Editing a minibinder against a GIY-YIG domain protein

The surface this binder covers lies toward the C-terminal end of the target sequence, where helices and their connecting loops display a mix of hydrophobic, polar and charged side chains. The target is a GIY-YIG domain-containing protein from Bacteroidota, possibly just one domain of it, and the binder is a helical miniprotein of 93 residues. All structures and binding outcomes here come from evaluating computer models, with nothing measured.

Target sequence: MASVYILFSKKLNRYYTGSCLDLSQRLDEHLQGVYPDSFTSKATDWELFLHINDLAYQQARQIELHIKKMKSRTYIENLKKYEDIQTKLIMLYR

Starting binder: SSEEEAEAYRKQQLRDMGRAVDDLEAEAPEMTLKELKRELTLFIVFVIAVAKDPEVKRRLKEAERKVENEARTKEEVLALIREVKELIKEALQ

Backbone model:
Amino acid sequence: MASVYILFSKKLNRYYTGSCLDLSQRLDEHLQGVYPDSFTSKATDWELFLHINDLAYQQARQIELHIKKMKSRTYIENLKKYEDIQTKLIMLYR
Amino acid sequence: SSEEEAEAYRKQQLRDMGRAVDDLEAEAPEMTLKELKRELTLFIVFVIAVAKDPEVKRRLKEAERKVENEARTKEEVLALIREVKELIKEALQ
């Protein structure tokens, strides 16, 4: 099963969206600087803002791409605030 | 005040959705019907969550039902996009 996750850096005041098969490992890798070409290498204070677990692999990739395409902080913040939006997102990309 | 800040944030959310719906309309020629319906449905649900006016919410819920259950062509979905754009403007008032 796969996950979509969103990180927030208070220092950069920025969100980062990704998808993965192992969320704990992926979070550790971001914080350890394993991805030097990633935007996440620009800070060390990334914290998990939101995650969606138990997704199919392609479903998670499609949801990640959708969220990135939105380019909207308020959309990301509303995904956390309103479960109805998150539930609909999961259903529509199943 | 915190009430003024919350209202400004709510209106910013609605303006962001207005831009998203405008972009969706512009991109529609490059999208499949399934993709177009999916994106519009998500945007409608987002606007319902943020809107205050019960009548605007009711009209948005009807638009969502039409997108999901009745629209069969891109032209029909584009007509619903125009209706949703109007409802976002009403929600901003």

At the start, the binder's first helix meets target K69, T74, E77 and N78. Its second helix lies across target residues from H66 to Y93, and its third forms salt bridges with target K88. Each edit is made to the best design so far and judged against it, and only an improvement is carried forward.

What does E39S do in the binder's second helix?

Prediction: Computed binding stays about level. Glutamate hydrogen-bonds to target H66 and Y93, while the shorter serine reaches only H66. The binder also shifts, bringing its Y9 and Q13 against target Y82, which may offset the loss.

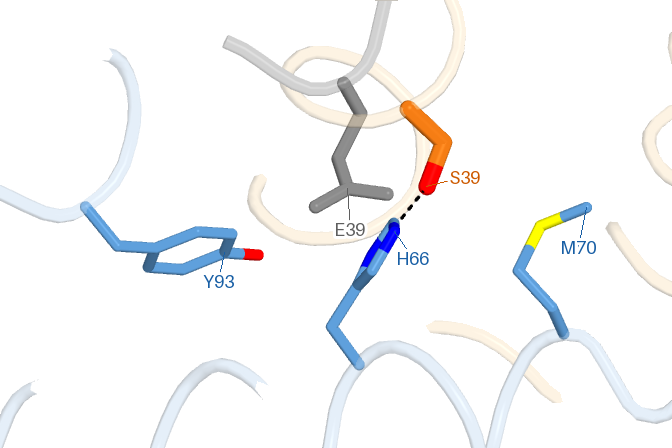
E39S beside target H66, M70 and Y93, with the old side chain in gray, the new one in orange and target residues in blue. The close-ups each come from a single predicted structure, whose polar contacts are dashed; only those that persist from model to model count as bonds in the text.

How does F46L, further along that helix, fare?

Prediction: The modelled interaction gets much weaker. Phenylalanine rests against target T74, Y75, N78 and I85, and leucine keeps all but T74. Both are hydrophobic, so the difference may lie in how their shapes fit.

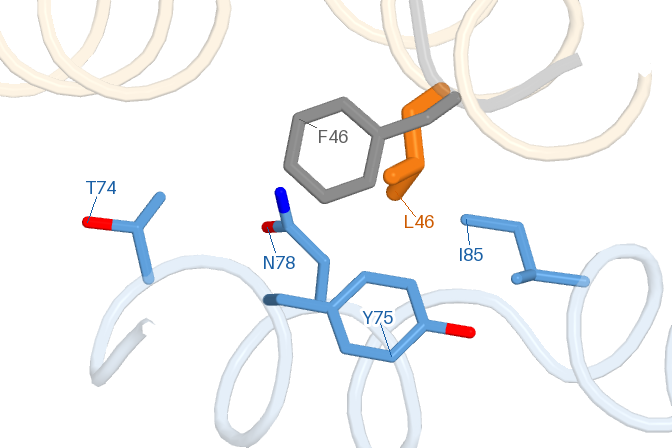
F46L with target T74, Y75, N78 and I85.

What happens with R38F, near the start of the second helix?

Prediction: Computed binding drops sharply. Arginine lies against target L92 and Y93, but with phenylalanine the binder cannot be placed reliably. A rigid ring may be hard to accommodate here, though there are no dependable new contacts to confirm that.

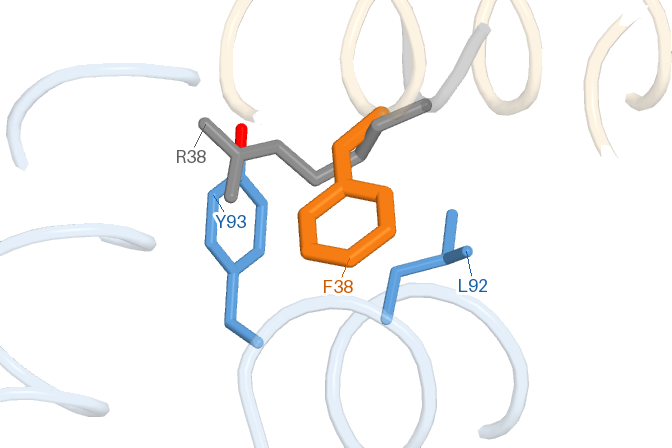
R38F near target L92 and Y93.

And A49M, at the other end of that helix?

Prediction: This design is expected to bind more tightly, and it becomes the best design so far. Alanine touches only target Y82, whereas methionine also reaches D84 and I85. The long, flexible side chain probably covers surface that a methyl group leaves open.

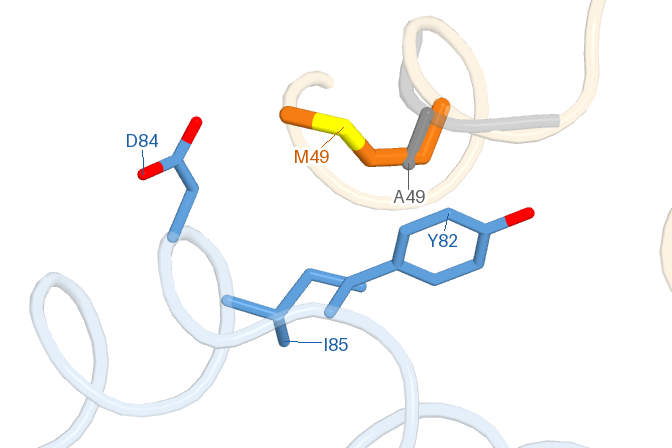
A49M with target Y82, D84 and I85.

With M49 in the binder, what does F46S do?

Prediction: The edit is predicted to be very harmful. Serine only grazes target Y75 and I85 and gives up the ring's contacts with T74 and N78. A small polar group is probably a poor partner for this largely nonpolar patch.

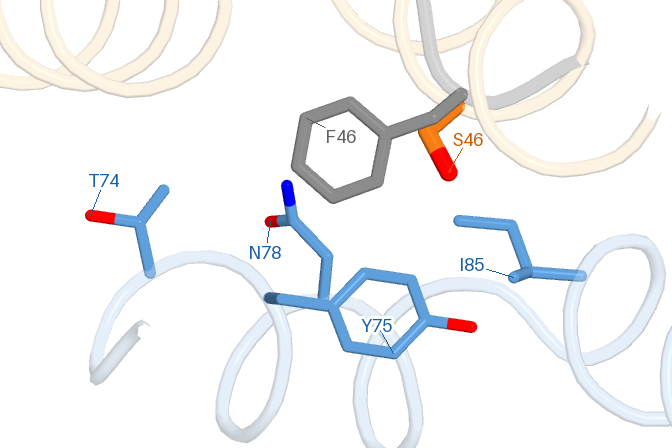
F46S among target T74, Y75, N78 and I85.

What about Q13F, in the first helix?

Prediction: Computed binding goes up, and the edit joins A49M in the best design so far. Glutamine touches target T74 and hydrogen-bonds to N78, while phenylalanine lies against both and adds Y75. Nearby, binder Q12 settles against target T74 and binder D16 against target S72, although the second helix loses its packing with target K88. Broader coverage around the ring seems to outweigh the lost hydrogen bond.

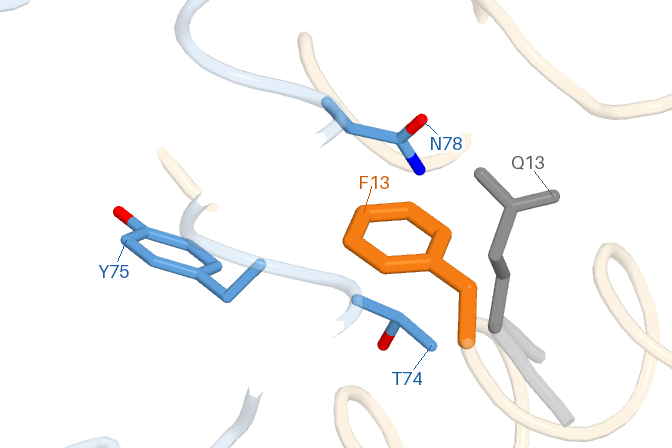
Q13F with target T74, Y75 and N78.

One helical turn along, how does D16S fare?

Prediction: The design is expected to bind more weakly. Aspartate hydrogen-bonds to target S72 and T74, and serine hardly reaches either. A carboxylate is a good acceptor for hydroxyl groups, which probably explains its value here.

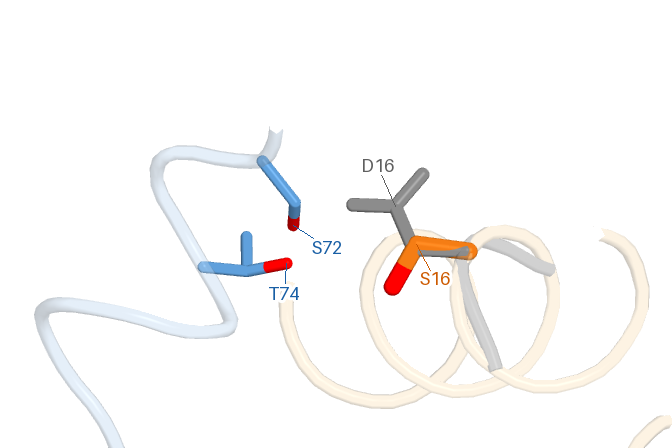
D16S beside target S72 and T74.

What does F13M do to the interface?

Prediction: Computed binding falls a long way. Methionine keeps the ring's contacts with target T74 and Y75 but misses N78. Binder V45 and V50 also lose touch with target I85 and Y82, respectively, suggesting that the ring helps seat the neighboring helix too.

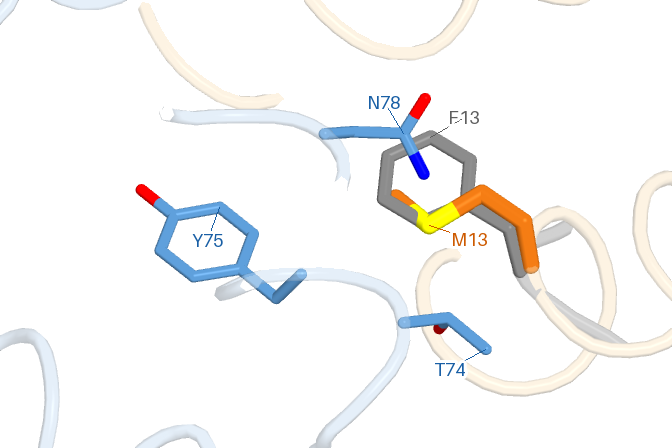
F13M with target T74, Y75 and N78.

Back on the second helix, what comes of F46I?

Prediction: The modelled interaction gets weaker. In the best design so far, phenylalanine contacts target Y75, N78, L79 and I85. Isoleucine retains only Y75 and I85, and new packing elsewhere, such as binder M17 on target M70, apparently does not compensate.

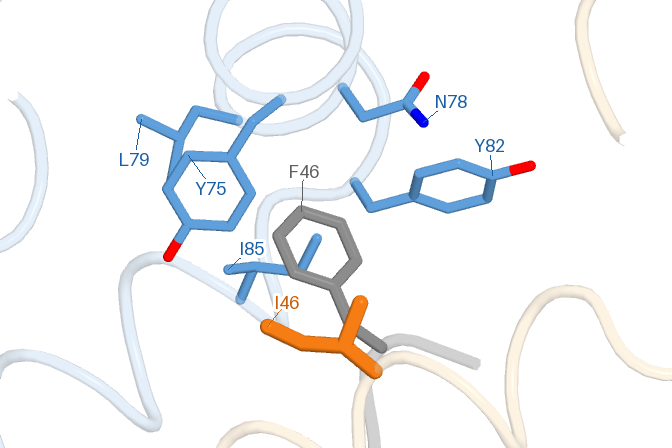
F46I among target Y75, N78, L79, Y82 and I85.

What happens when E27Q removes a charge from the first helix?

Prediction: The edit is predicted to be harmless, but brings no gain and is not kept. Glutamate forms a salt bridge with target K69, while glutamine finds no lasting partner. Salt bridges exposed to water often contribute little, which may be the case here.

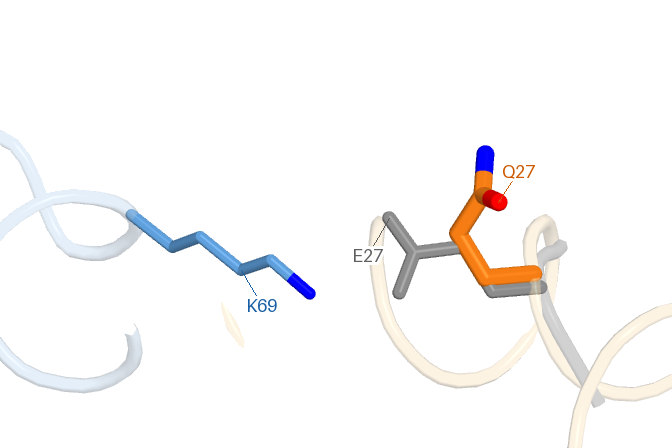
E27Q and target K69.

How does M17F, also in the first helix, turn out?

Prediction: The design is expected to bind far more weakly. Methionine touches target Y75, and phenylalanine adds M70. However, binder Y9, F43 and V45 lose their packing against target E77, H66 and I85, respectively. The bulkier ring may win its local contact by disturbing the wider fit.

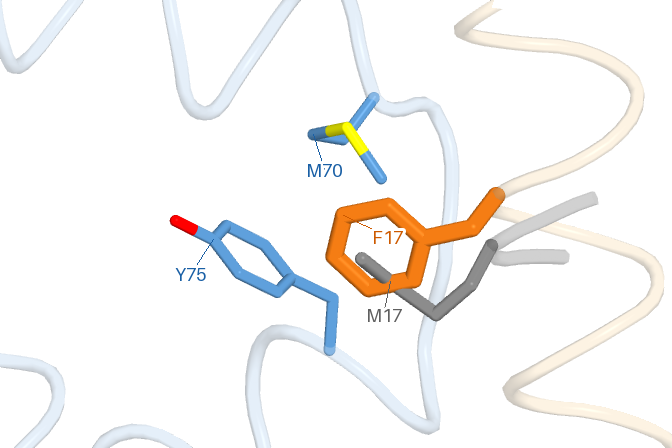
M17F beside target M70 and Y75.

What does T41W do in the second helix?

Prediction: The modelled interaction weakens greatly. Threonine sits against target L92, whereas the tryptophan design has no trustworthy bound arrangement. Crowding by the large indole ring is plausible, but no contacts establish it.

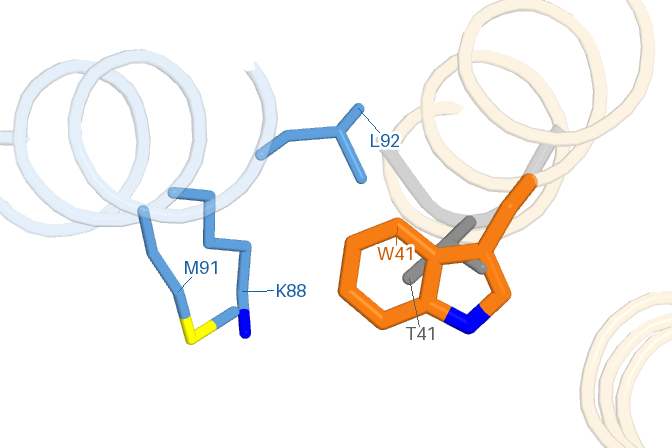
T41W near target K88, M91 and L92.

How does a flexible side chain fare in F46M?

Prediction: Computed binding goes down. Like isoleucine, methionine holds on to target Y75 and I85 but loses N78 and L79. Flexibility does not appear to recover the ring's fit in this design.

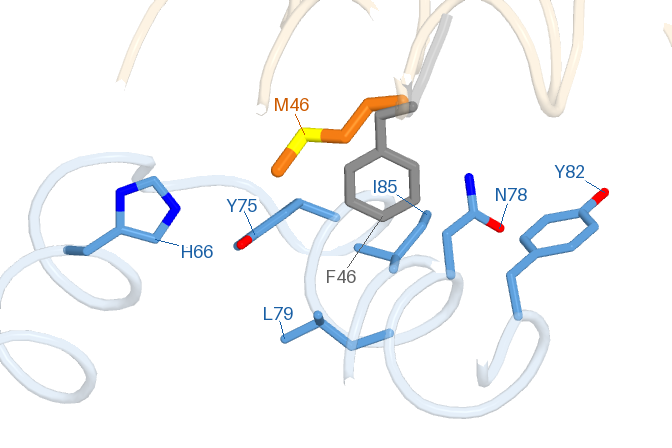
F46M with target Y75, N78, L79 and I85 among its surroundings.

What about Y9H, early in the first helix?

Prediction: The edit is predicted to be helpful, and it is carried forward with Q13F and A49M. Histidine preserves tyrosine's contact with target T74 and its hydrogen bond to E77, while no longer packing against E77. The smaller polar ring may make that bond more comfortably, but the contacts alone do not explain the gain.

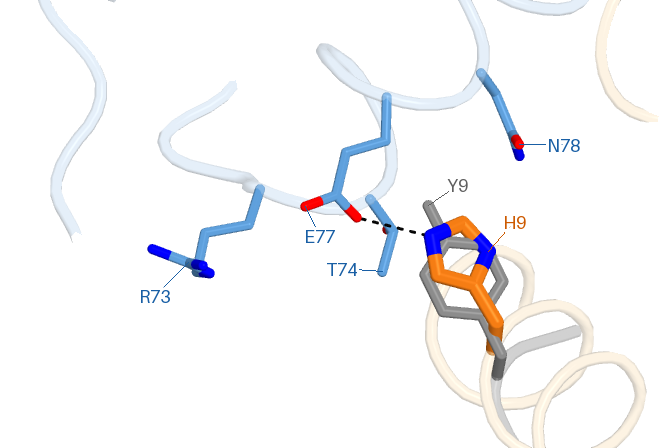
Y9H beside target R73, T74, E77 and N78.

With H9 in the binder, what does F46V do?

Prediction: Computed binding is about unchanged, and phenylalanine stays. The ring here touches target Y75, N78 and I85, while valine touches only I85. Binder M17, V45 and M49 gain contacts, but similar gains accompany earlier, weaker-scoring replacements of this residue. The contacts do not explain why valine is tolerated, and the changed background may matter.

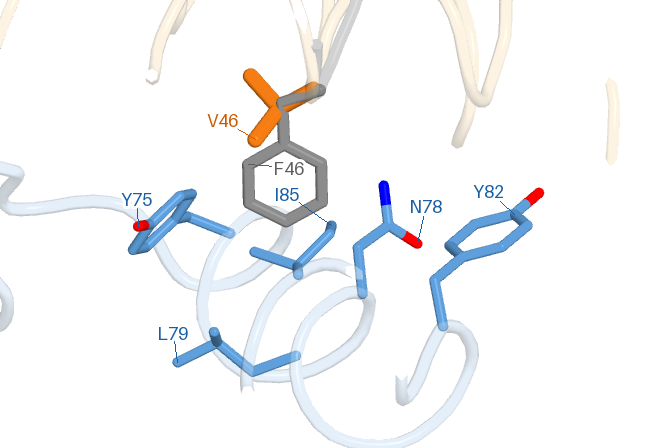
F46V among target Y75, N78, L79, Y82 and I85.

What happens with L42K, in the middle of the second helix?

Prediction: The modelled interaction gets weaker. Lysine keeps leucine's contacts with target H66, L89 and L92 and adds hydrogen bonds to H66 and Y93, while binder E39 loses its bond to target H66. Placing a charge among the target's leucines probably costs more than the new bonds repay.

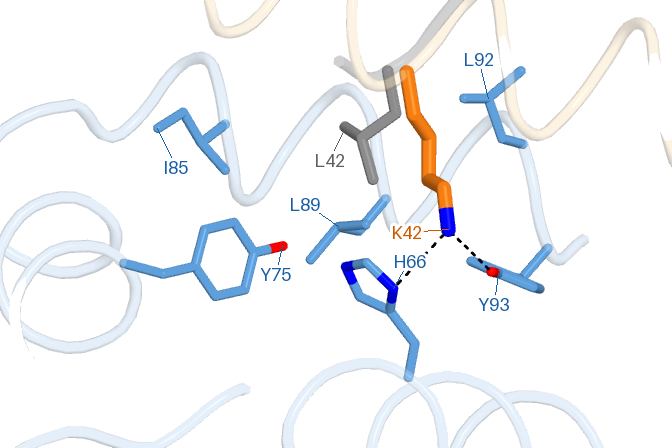
L42K with nearby target residues including H66, L89, L92 and Y93.

Returning to the first helix, how does F13N fare?

Prediction: Computed binding drops steeply. Asparagine hydrogen-bonds to target T74 and N78 but gives up the ring's packing against Y75 and N78. Together with the glutamine and methionine results, this suggests that the site prefers a broad aromatic face.

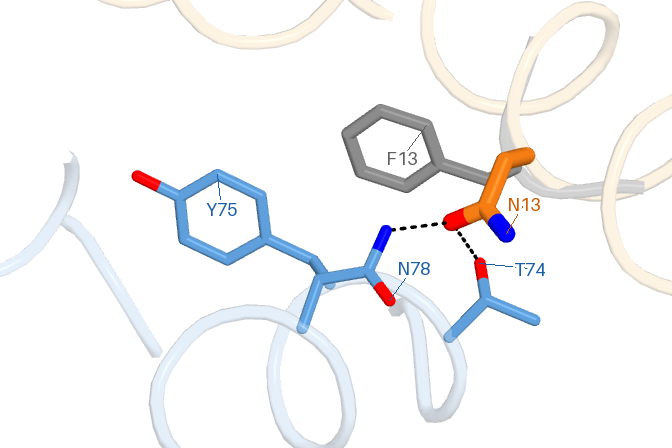
F13N beside target T74, Y75 and N78.

What comes of R38N, in the second helix?

Prediction: The design is expected to bind about as well as before, so arginine stays. Asparagine keeps the contact with target L92 and loses Y93. Neither arginine's length nor its charge seems essential, so the R38F result probably reflects the ring that was added.

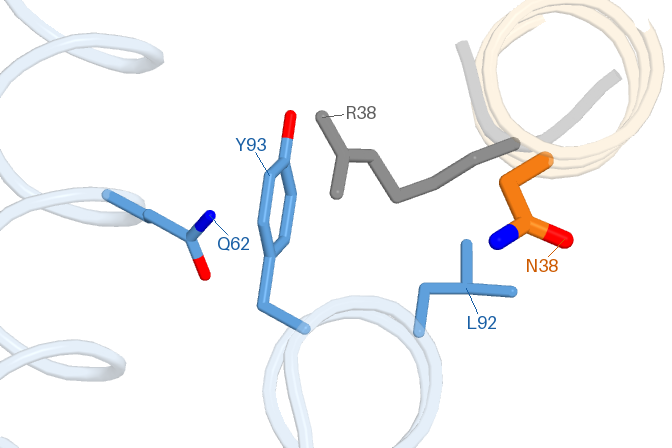
R38N near target Q62, L92 and Y93.

And what does L42Q, with its neutral amide, do?

Prediction: The modelled interaction becomes much weaker. Glutamine still touches target H66 and gains a hydrogen bond to Y93, but loses leucine's contacts with L89 and L92. Lysine keeps those contacts and suffers less, which points to nonpolar packing as this position's main job.

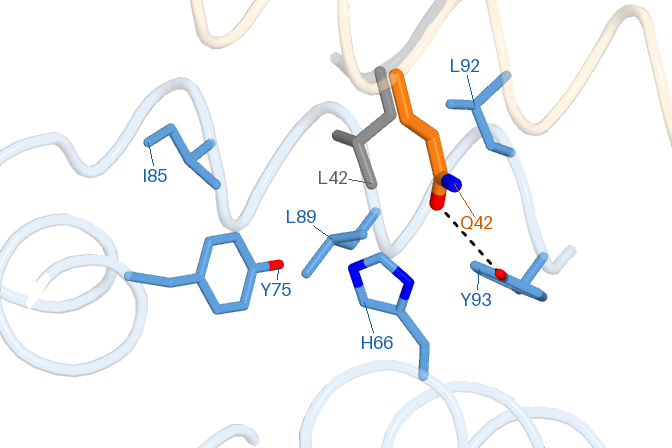
L42Q with surrounding target residues including H66, L89, L92 and Y93.

The best design overall is Y9H + Q13F + A49M. It is predicted to bind much more tightly than the starting binder, and its interface is modelled with confidence.

Final binder: SSEEEAEAHRKQFLRDMGRAVDDLEAEAPEMTLKELKRELTLFIVFVIMVAKDPEVKRRLKEAERKVENEARTKEEVLALIREVKELIKEALQ

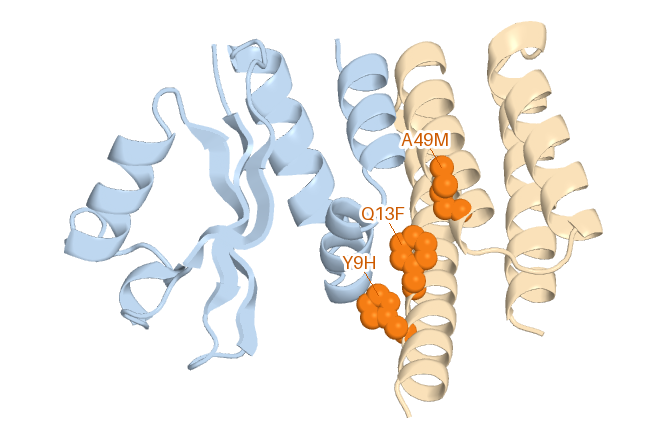
The final complex, with the target in pale blue, the binder in pale orange and the side chains changed by Y9H + Q13F + A49M as orange spheres.

The predictions favor a binder that covers this target's nonpolar patches with well-fitted side chains and places hydrogen bonds beside them. On the binder's first helix, that means phenylalanine at 13 over target T74, Y75 and N78, aspartate at 16 for the hydroxyls of target S72 and T74, and histidine at 9 next to target E77. On the second helix, it means leucine at 42 against target L89 and L92, and methionine at 49 reaching target Y82 and I85. Phenylalanine is the safest choice at binder position 46. Valine matches it in the one background tested while leucine, isoleucine, methionine and serine fall short, so no simple size rule applies.

Binder positions 27, 38 and 39 each tolerate a neutral polar replacement. What the predictions advise against is adding bulky rings at binder positions 17, 38 or 41, shortening 16 to serine, and introducing polar side chains at 13 or 42, even when they make new hydrogen bonds.